Engineer: How can a small helical protein hold on to a surface where greasy side chains lie among charged ones, covering the former without stranding the latter? The target is a histidine kinase from Methylobacteriaceae, possibly just one domain, and the binder is a 94-residue minibinder.

Target sequence: MTAHEIVDLNRARAALARQCHAITKRMGAIDLAPVSMAEDLTRILLAIEAVDRALVVAGHPYLPPELQAGT

Starting binder: SEIEAYKKAISESYKILKKMSDIAAEAVKSGELKPEFVVPEIERVSEMLEVLERFKEIVEEEEEGEEDEEVIEELEEIIEDAKNLIKKLKKLIS

Predicted structure:
Amino acid sequence: MTAHEIVDLNRARAALARQCHAITKRMGAIDLAPVSMAEDLTRILLAIEAVDRALVVAGHPYLPPELQAGT
Amino acid sequence: SEIEAYKKAISESYKILKKMSDIAAEAVKSGELKPEFVVPEIERVSEMLEVLERFKEIVEEEEEGEEDEEVIEELEEIIEDAKNLIKKLKKLIS
């Protein structure tokens, strides 16, 4: 896996993580969210799992940006 | 039935999170993964916990009793499991 492909996976993962966060916040704010919203969350989590697994196989496990910052 | 369908979907999401978290935890214990790489798992389980607690509050507000009591009990079990999972994951990075 090339360095460019690793950057693309990290970018995709960040986008998926933003969607995951937005959905969970919206579900927590609604009296009863639609079932389809919970199902979308499941699909997003599966996609994140797939990206994270690919990064582990490549030897470059995902590191959150806050942990990437220097001392 | 809408409550039951929602519970089923959320329960499935939690099962996926638990699987992902268990895989990451085992990789940390075996030395294949550095401990800081479980932070994303902690974040995801914490977000799911907020959703689970909010859903339980919604079901409790109905105060209809009988069929909703079983849903509440199942949610309490999942919430407790999620809290314990967060504690386990946090121990890996402390």

Analyst: All structures and rankings here come from computational prediction, not from measurement. Each variant is compared with the incumbent, the best design so far. The starting binder has no reliably predicted placement on the target.

Engineer: What does Ala9→Tyr do in the binder's first helix?

Analyst: It ranks far better and becomes the incumbent. The binder now has a defined pose, with Tyr9 against the target's Val35, Ala38 and Glu39 and a backbone hydrogen bond to its Thr42. The ring probably anchors the helix by covering surface that a methyl group cannot reach.

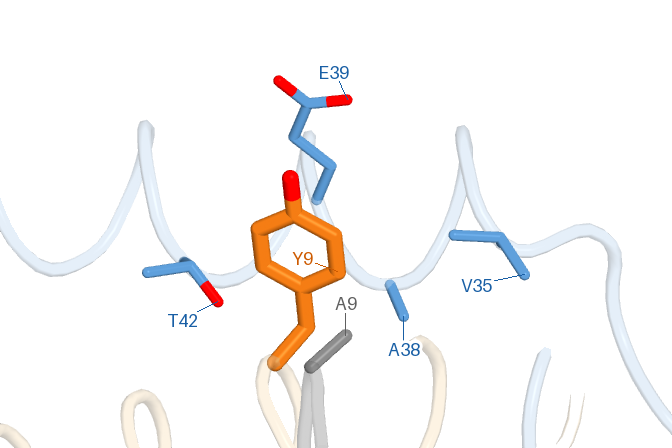
Ala9→Tyr beside target Val35, Ala38, Glu39 and Thr42, with the old side chain gray, the new orange and target residues blue. Each close-up shows one of several predicted models, with close polar atoms joined by dashes; the discussion ignores those that don't recur across predictions.

Engineer: And Ala5→Tyr, one turn earlier?

Analyst: That ranks far worse. Both side chains touch target Val35, so the ring finds no new partner. Elsewhere, new contacts include binder Glu41 approaching the like-charged target Asp52. The extra bulk may shift the helices unfavorably.

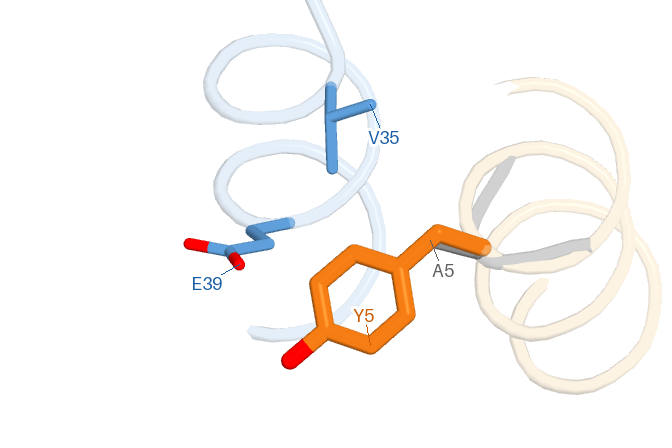
Ala5→Tyr with target Val35 and Glu39.

Engineer: What about Lys19→Arg, farther along that helix?

Analyst: It ranks better and is carried forward. Lys19 rests against target Glu49 and forms a salt bridge with it; arginine keeps just the bridge. Its guanidinium group may pair better with the carboxylate, though the contacts alone do not explain the gain.

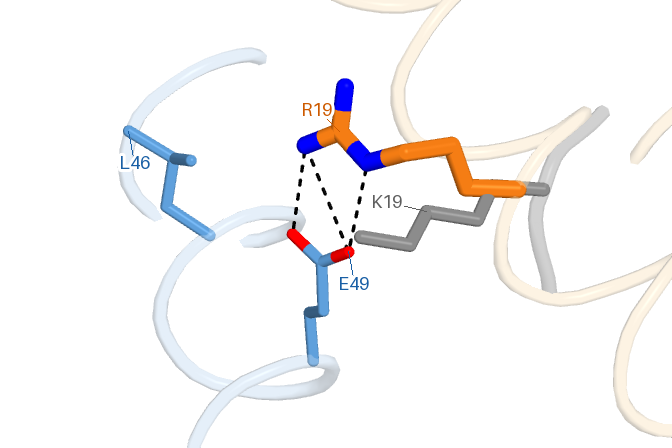
Lys19→Arg with target Leu46 and Glu49.

Engineer: In the second helix, how does Arg54→Asn fare?

Analyst: The ranking hardly moves, so Arg54 stays. Its salt bridge to target Asp31 gives way to hydrogen bonding with the backbone of Ile30 and Asp31. That loop apparently accepts a neutral polar partner too.

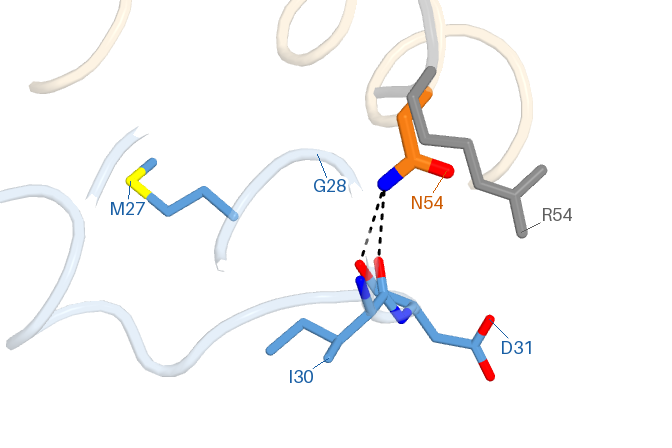
Arg54→Asn with target Met27, Gly28, Ile30 and Asp31.

Engineer: What happens with Ile10→Lys?

Analyst: The variant ranks far worse. Ile10 lies against target Met27, whereas with lysine the binder has no dependable pose. Burying a charge against this nonpolar side chain is probably costly.

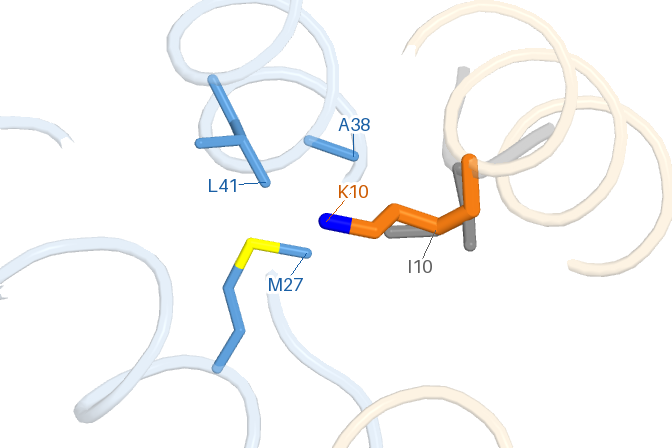
Ile10→Lys, with the variant overlaid on the earlier pose, near target Met27, Ala38 and Leu41.

Engineer: And the pair Ile16→Trp/Glu36→Met?

Analyst: Far worse than the incumbent. Ile16, in the first helix, meets target Leu45, Leu46 and Glu49, and Glu36, in the second, meets Leu67. With both replaced, the pose becomes uncertain, and this variant cannot tell us which change is responsible.

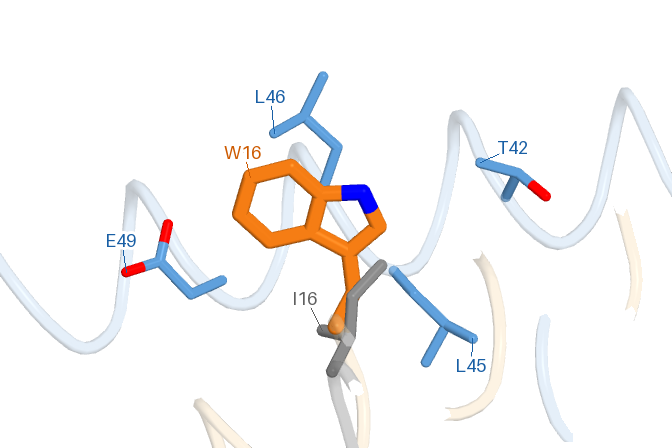
Ile16→Trp with target Thr42, Leu45, Leu46 and Glu49.

Engineer: What does Ile10→Phe give?

Analyst: It ranks worse. Phenylalanine keeps target Met27 and adds Ala38, but its neighbors rearrange: binder Tyr6 loses Met27, Ala5 loses Val35 and Glu12 loses Thr42, despite new contacts near the helix's start. I infer that size matters here as well as hydrophobicity.

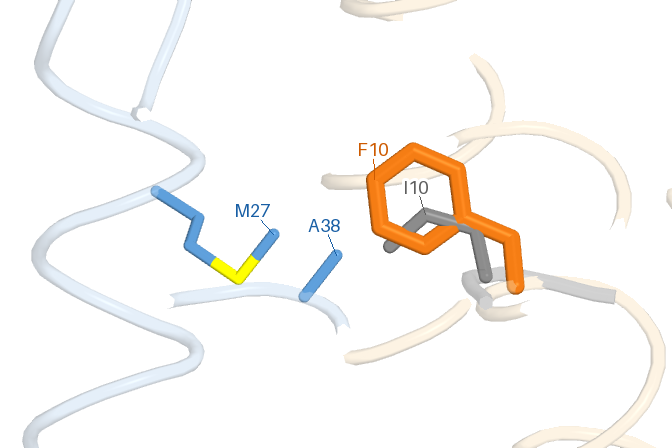
Ile10→Phe with target Met27 and Ala38.

Engineer: How about Phe37→Leu in the second helix?

Analyst: It ranks about level and is not kept. Phe37 lies on the target's Leu63, Pro64 and Leu67, while leucine makes no consistent contact. That packing, near the end of the target chain, seems to contribute little.

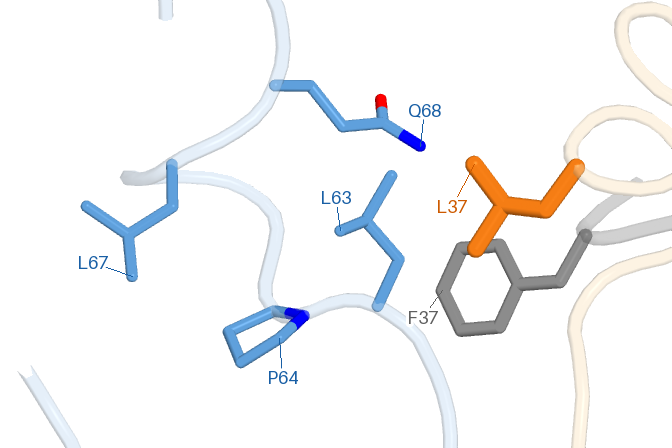
Phe37→Leu with target Leu63, Pro64, Leu67 and Gln68.

Engineer: And Tyr6→Ala, near the binder's N-terminus?

Analyst: This one ranks far worse. Tyr6 spans target Met27, Leu32, Ala33 and Ala38; alanine only grazes Ala33, Val35 and Ala38. Binder Phe55 also loses target Leu32. The ring likely fills a hydrophobic corner between the target's loop and helices.

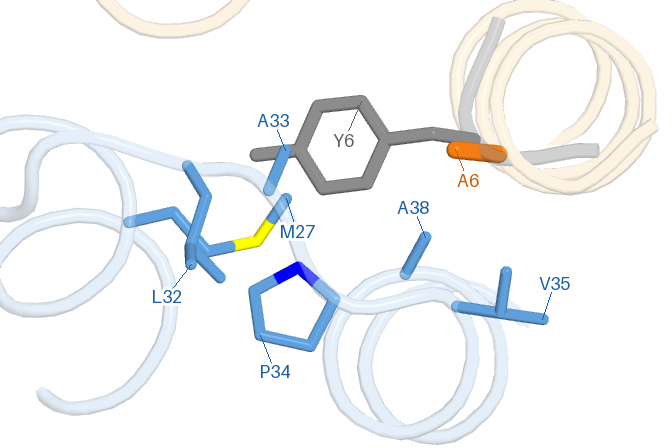
Tyr6→Ala with target Met27, Leu32, Ala33, Pro34, Val35 and Ala38.

Engineer: What comes of Arg54→Lys/Ile58→His?

Analyst: The pair ranks better, and both join the incumbent. Lys54 preserves the salt bridge to target Asp31 and also lies along Ile30 and Asp31. His58 touches Asp31, as isoleucine does, and adds Leu32. A closer fit to this partly polar loop is plausible, but neither replacement can take the credit alone.

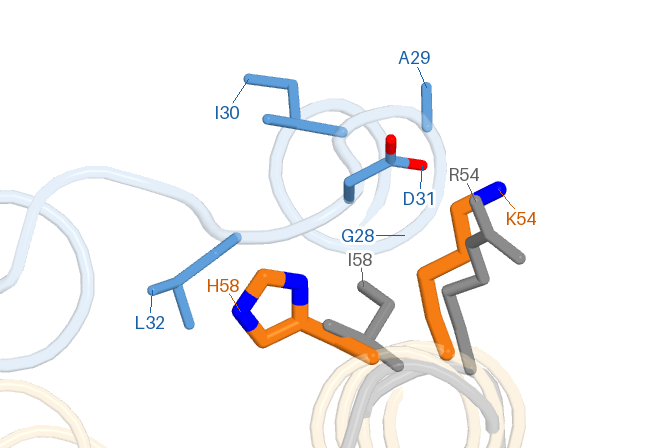
Arg54→Lys/Ile58→His with the target's Gly28 through Leu32.

Engineer: What about Ile23→Met, late in the first helix?

Analyst: Its rank is essentially unchanged, so isoleucine remains. Ile23 has no regular partner, while methionine reaches target Asp52, Arg53 and Val56. Touching this largely charged patch may bury too little nonpolar surface to matter.

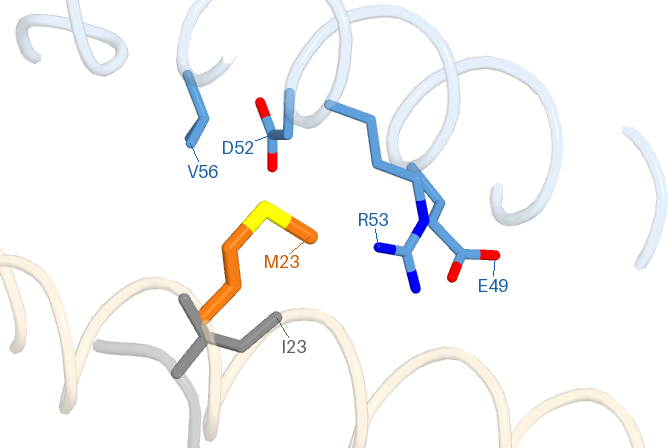
Ile23→Met with target Glu49, Asp52, Arg53 and Val56.

Engineer: And Arg19→Pro/Pro40→Leu?

Analyst: Together they rank far worse. Pro19 gives up the salt bridge to target Glu49, and Leu40 merely brushes Leu67 where Pro40 sits on Pro64. Binder Ile16 and Leu17 also lose Glu49 and Leu45, respectively. Proline lacks the amide hydrogen a helix needs and could distort this stretch, but the two effects are not separated.

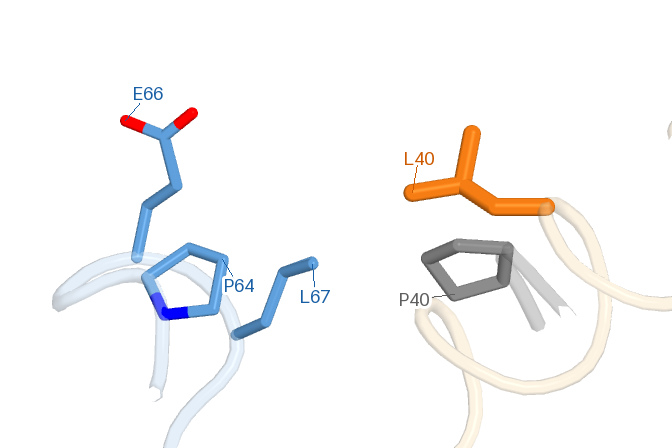
Pro40→Leu with target Pro64, Glu66 and Leu67.

Engineer: Where does Phe37→Asp/Val51→Leu land?

Analyst: Roughly even with the incumbent, which stands. Asp37 retains target Pro64 and Leu67 but not Leu63. Leu51, in the second helix, touches Thr24 and Met27 just as valine does. Binder Lys54 loses its salt bridge while Met20 gains target Leu45, so gains and losses may cancel.

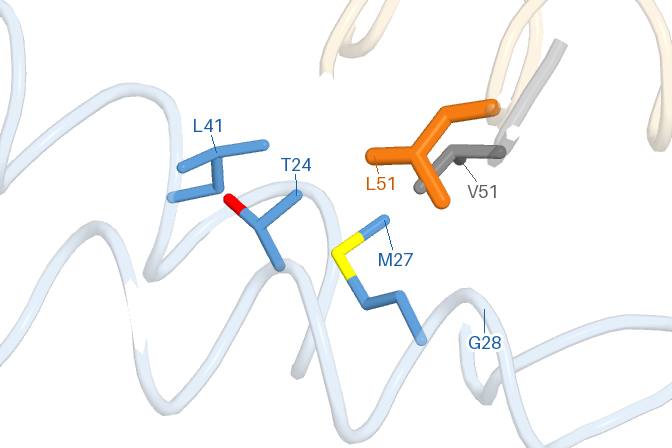
Val51→Leu with target Thr24, Met27, Gly28 and Leu41.

Engineer: What does Ile16→Trp do by itself?

Analyst: It ranks worse. Tryptophan meets the same target Leu45, Leu46 and Glu49, so the partners do not explain the drop; the indole may be too bulky to sit comfortably. It could have contributed to the earlier pair's result, though the incumbent has since changed.

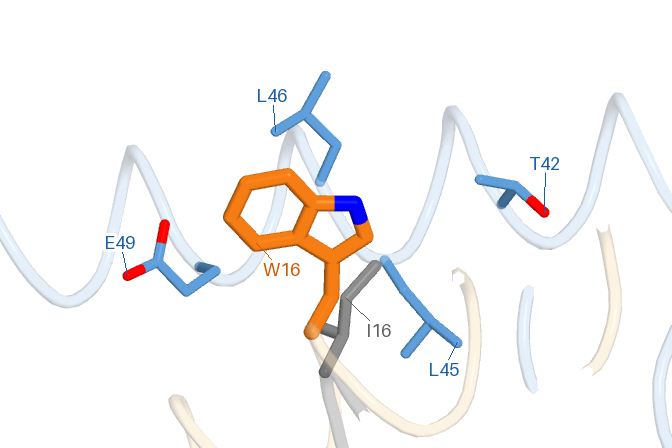
Ile16→Trp alone, with target Thr42, Leu45, Leu46 and Glu49.

Engineer: And Ile16→Val/Val51→Leu?

Analyst: The ranking is about the same, and neither is adopted. Both positions keep their target partners, suggesting that modest aliphatic changes fit. Binder Lys54 again loses its bridge to target Asp31, which may trace to the shared Leu51.

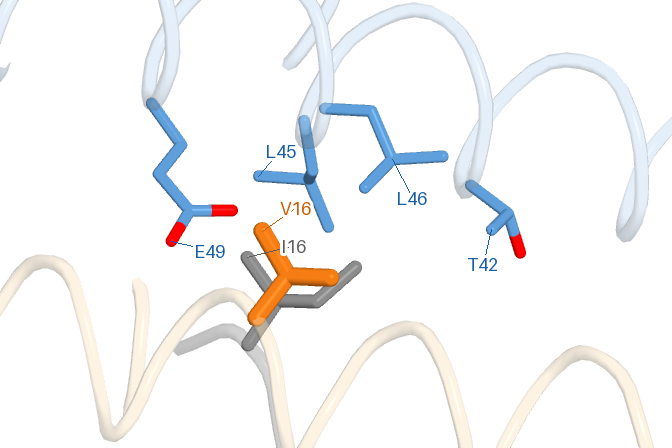
Ile16→Val with target Thr42, Leu45, Leu46 and Glu49.

Engineer: How does Phe37→Glu compare?

Analyst: It ranks much as the incumbent does, so Phe37 stays. Glutamate trades target Leu63, Pro64 and Leu67 for Pro65. With leucine and aspartate also tolerated, the latter in a pair, this position appears indifferent to side-chain chemistry.

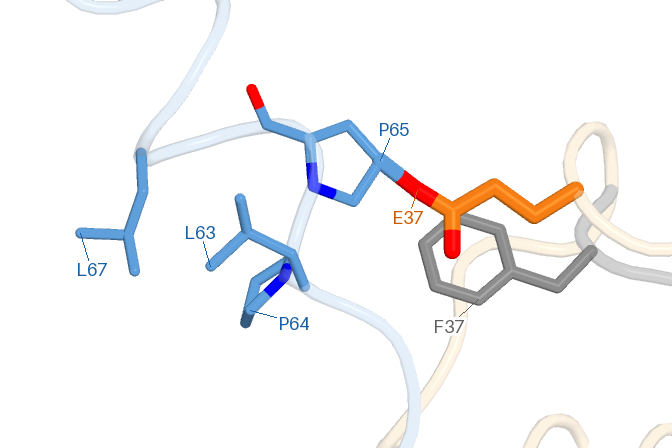
Phe37→Glu with target Leu63, Pro64, Pro65 and Leu67.

Engineer: What about Pro40→Lys, a turn away?

Analyst: That variant ranks worse. Lysine exchanges packing on target Pro64 for a salt bridge with Glu66, and binder Leu17 loses target Leu45, as it does in the Leu40 pair. Proline may help position the helices in a way that an extra ion pair cannot make up for.

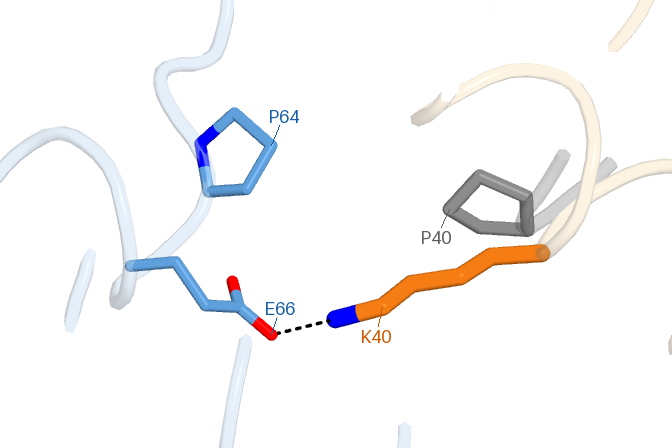
Pro40→Lys with target Pro64 and Glu66.

Engineer: And Ser13→Val/Glu41→Tyr, one in each helix?

Analyst: They rank far worse. Ser13 touches target Leu41 and hydrogen-bonds to Thr42, including its backbone; valine touches Ala38 and Leu41 but has no hydroxyl. Glu41 only skims target Arg13, while Tyr41 hydrogen-bonds to Asp52. Binder Tyr6 and Tyr9 both lose target Ala38, and Ala5 loses Val35. Losing the serine is a plausible cause, though it is not isolated.

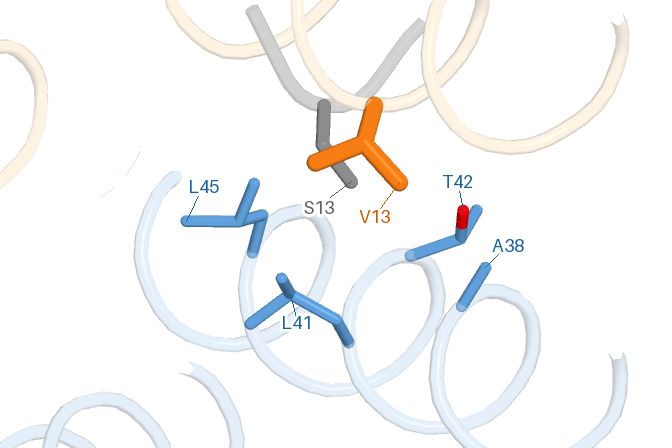
Ser13→Val with target Ala38, Leu41, Thr42 and Leu45.

Engineer: What does Met20→Ala do in the first helix?

Analyst: There is no real change in rank, and methionine stays. Met20 lies against target Ile48 and Glu49, and alanine makes no lasting contact, so that packing looks dispensable.

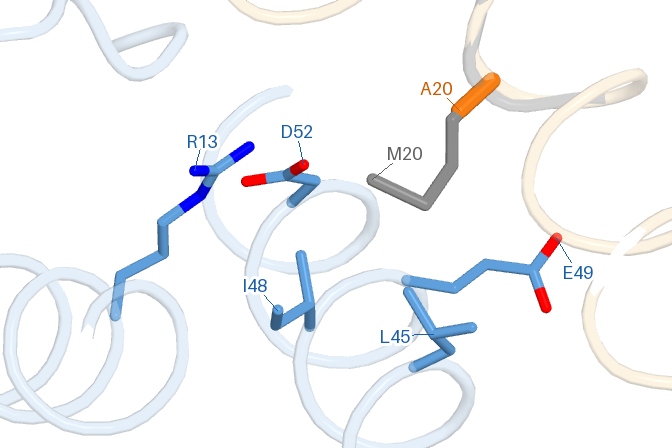
Met20→Ala with target Arg13, Leu45, Ile48, Glu49 and Asp52.

Engineer: Which design comes out best overall?

Analyst: The one carrying Ala9→Tyr/Lys19→Arg/Arg54→Lys/Ile58→His. It ranks far better than the start and has a confidently predicted interface, although real binding is unknown.

Final binder: SEIEAYKKYISESYKILKRMSDIAAEAVKSGELKPEFVVPEIERVSEMLEVLEKFKEHVEEEEEGEEDEEVIEELEEIIEDAKNLIKKLKKLIS

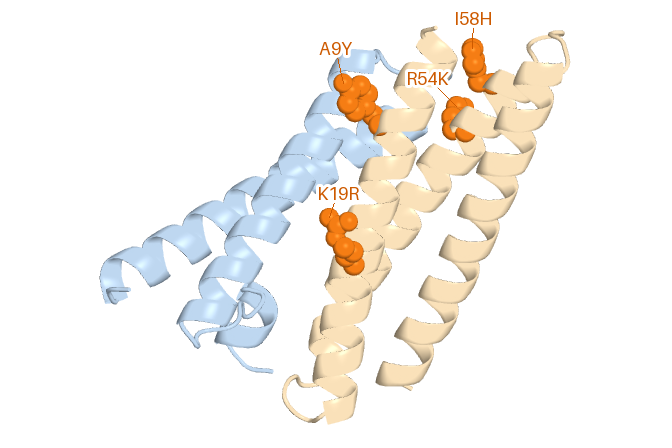
The whole final complex, with the target pale blue, the binder pale orange and side chains that differ from the start as orange spheres.

Engineer: So what does this target want from a binder?

Analyst: The predictions favor a first helix anchored by aromatics: Tyr6 in the target's corner around Met27, Leu32 and Ala38, and Tyr9 over Val35, Ala38 and Glu39. Around them, they favor a small residue at binder position 5, medium aliphatic side chains at 10 and 16, and probably serine at 13 to hydrogen-bond with target Thr42.

Toward the edges, they favor Arg19 opposite target Glu49, Lys54 and His58 together along the Asp31 loop, and Pro40 against Pro64. Binder positions 20, 23 and 37 look permissive.

They argue against shrinking Tyr6, placing lysine at 10 or 40, forcing large rings into 5, 10 or 16, and probably putting proline at 19. Added contacts seem to help only when the core packing stays in place.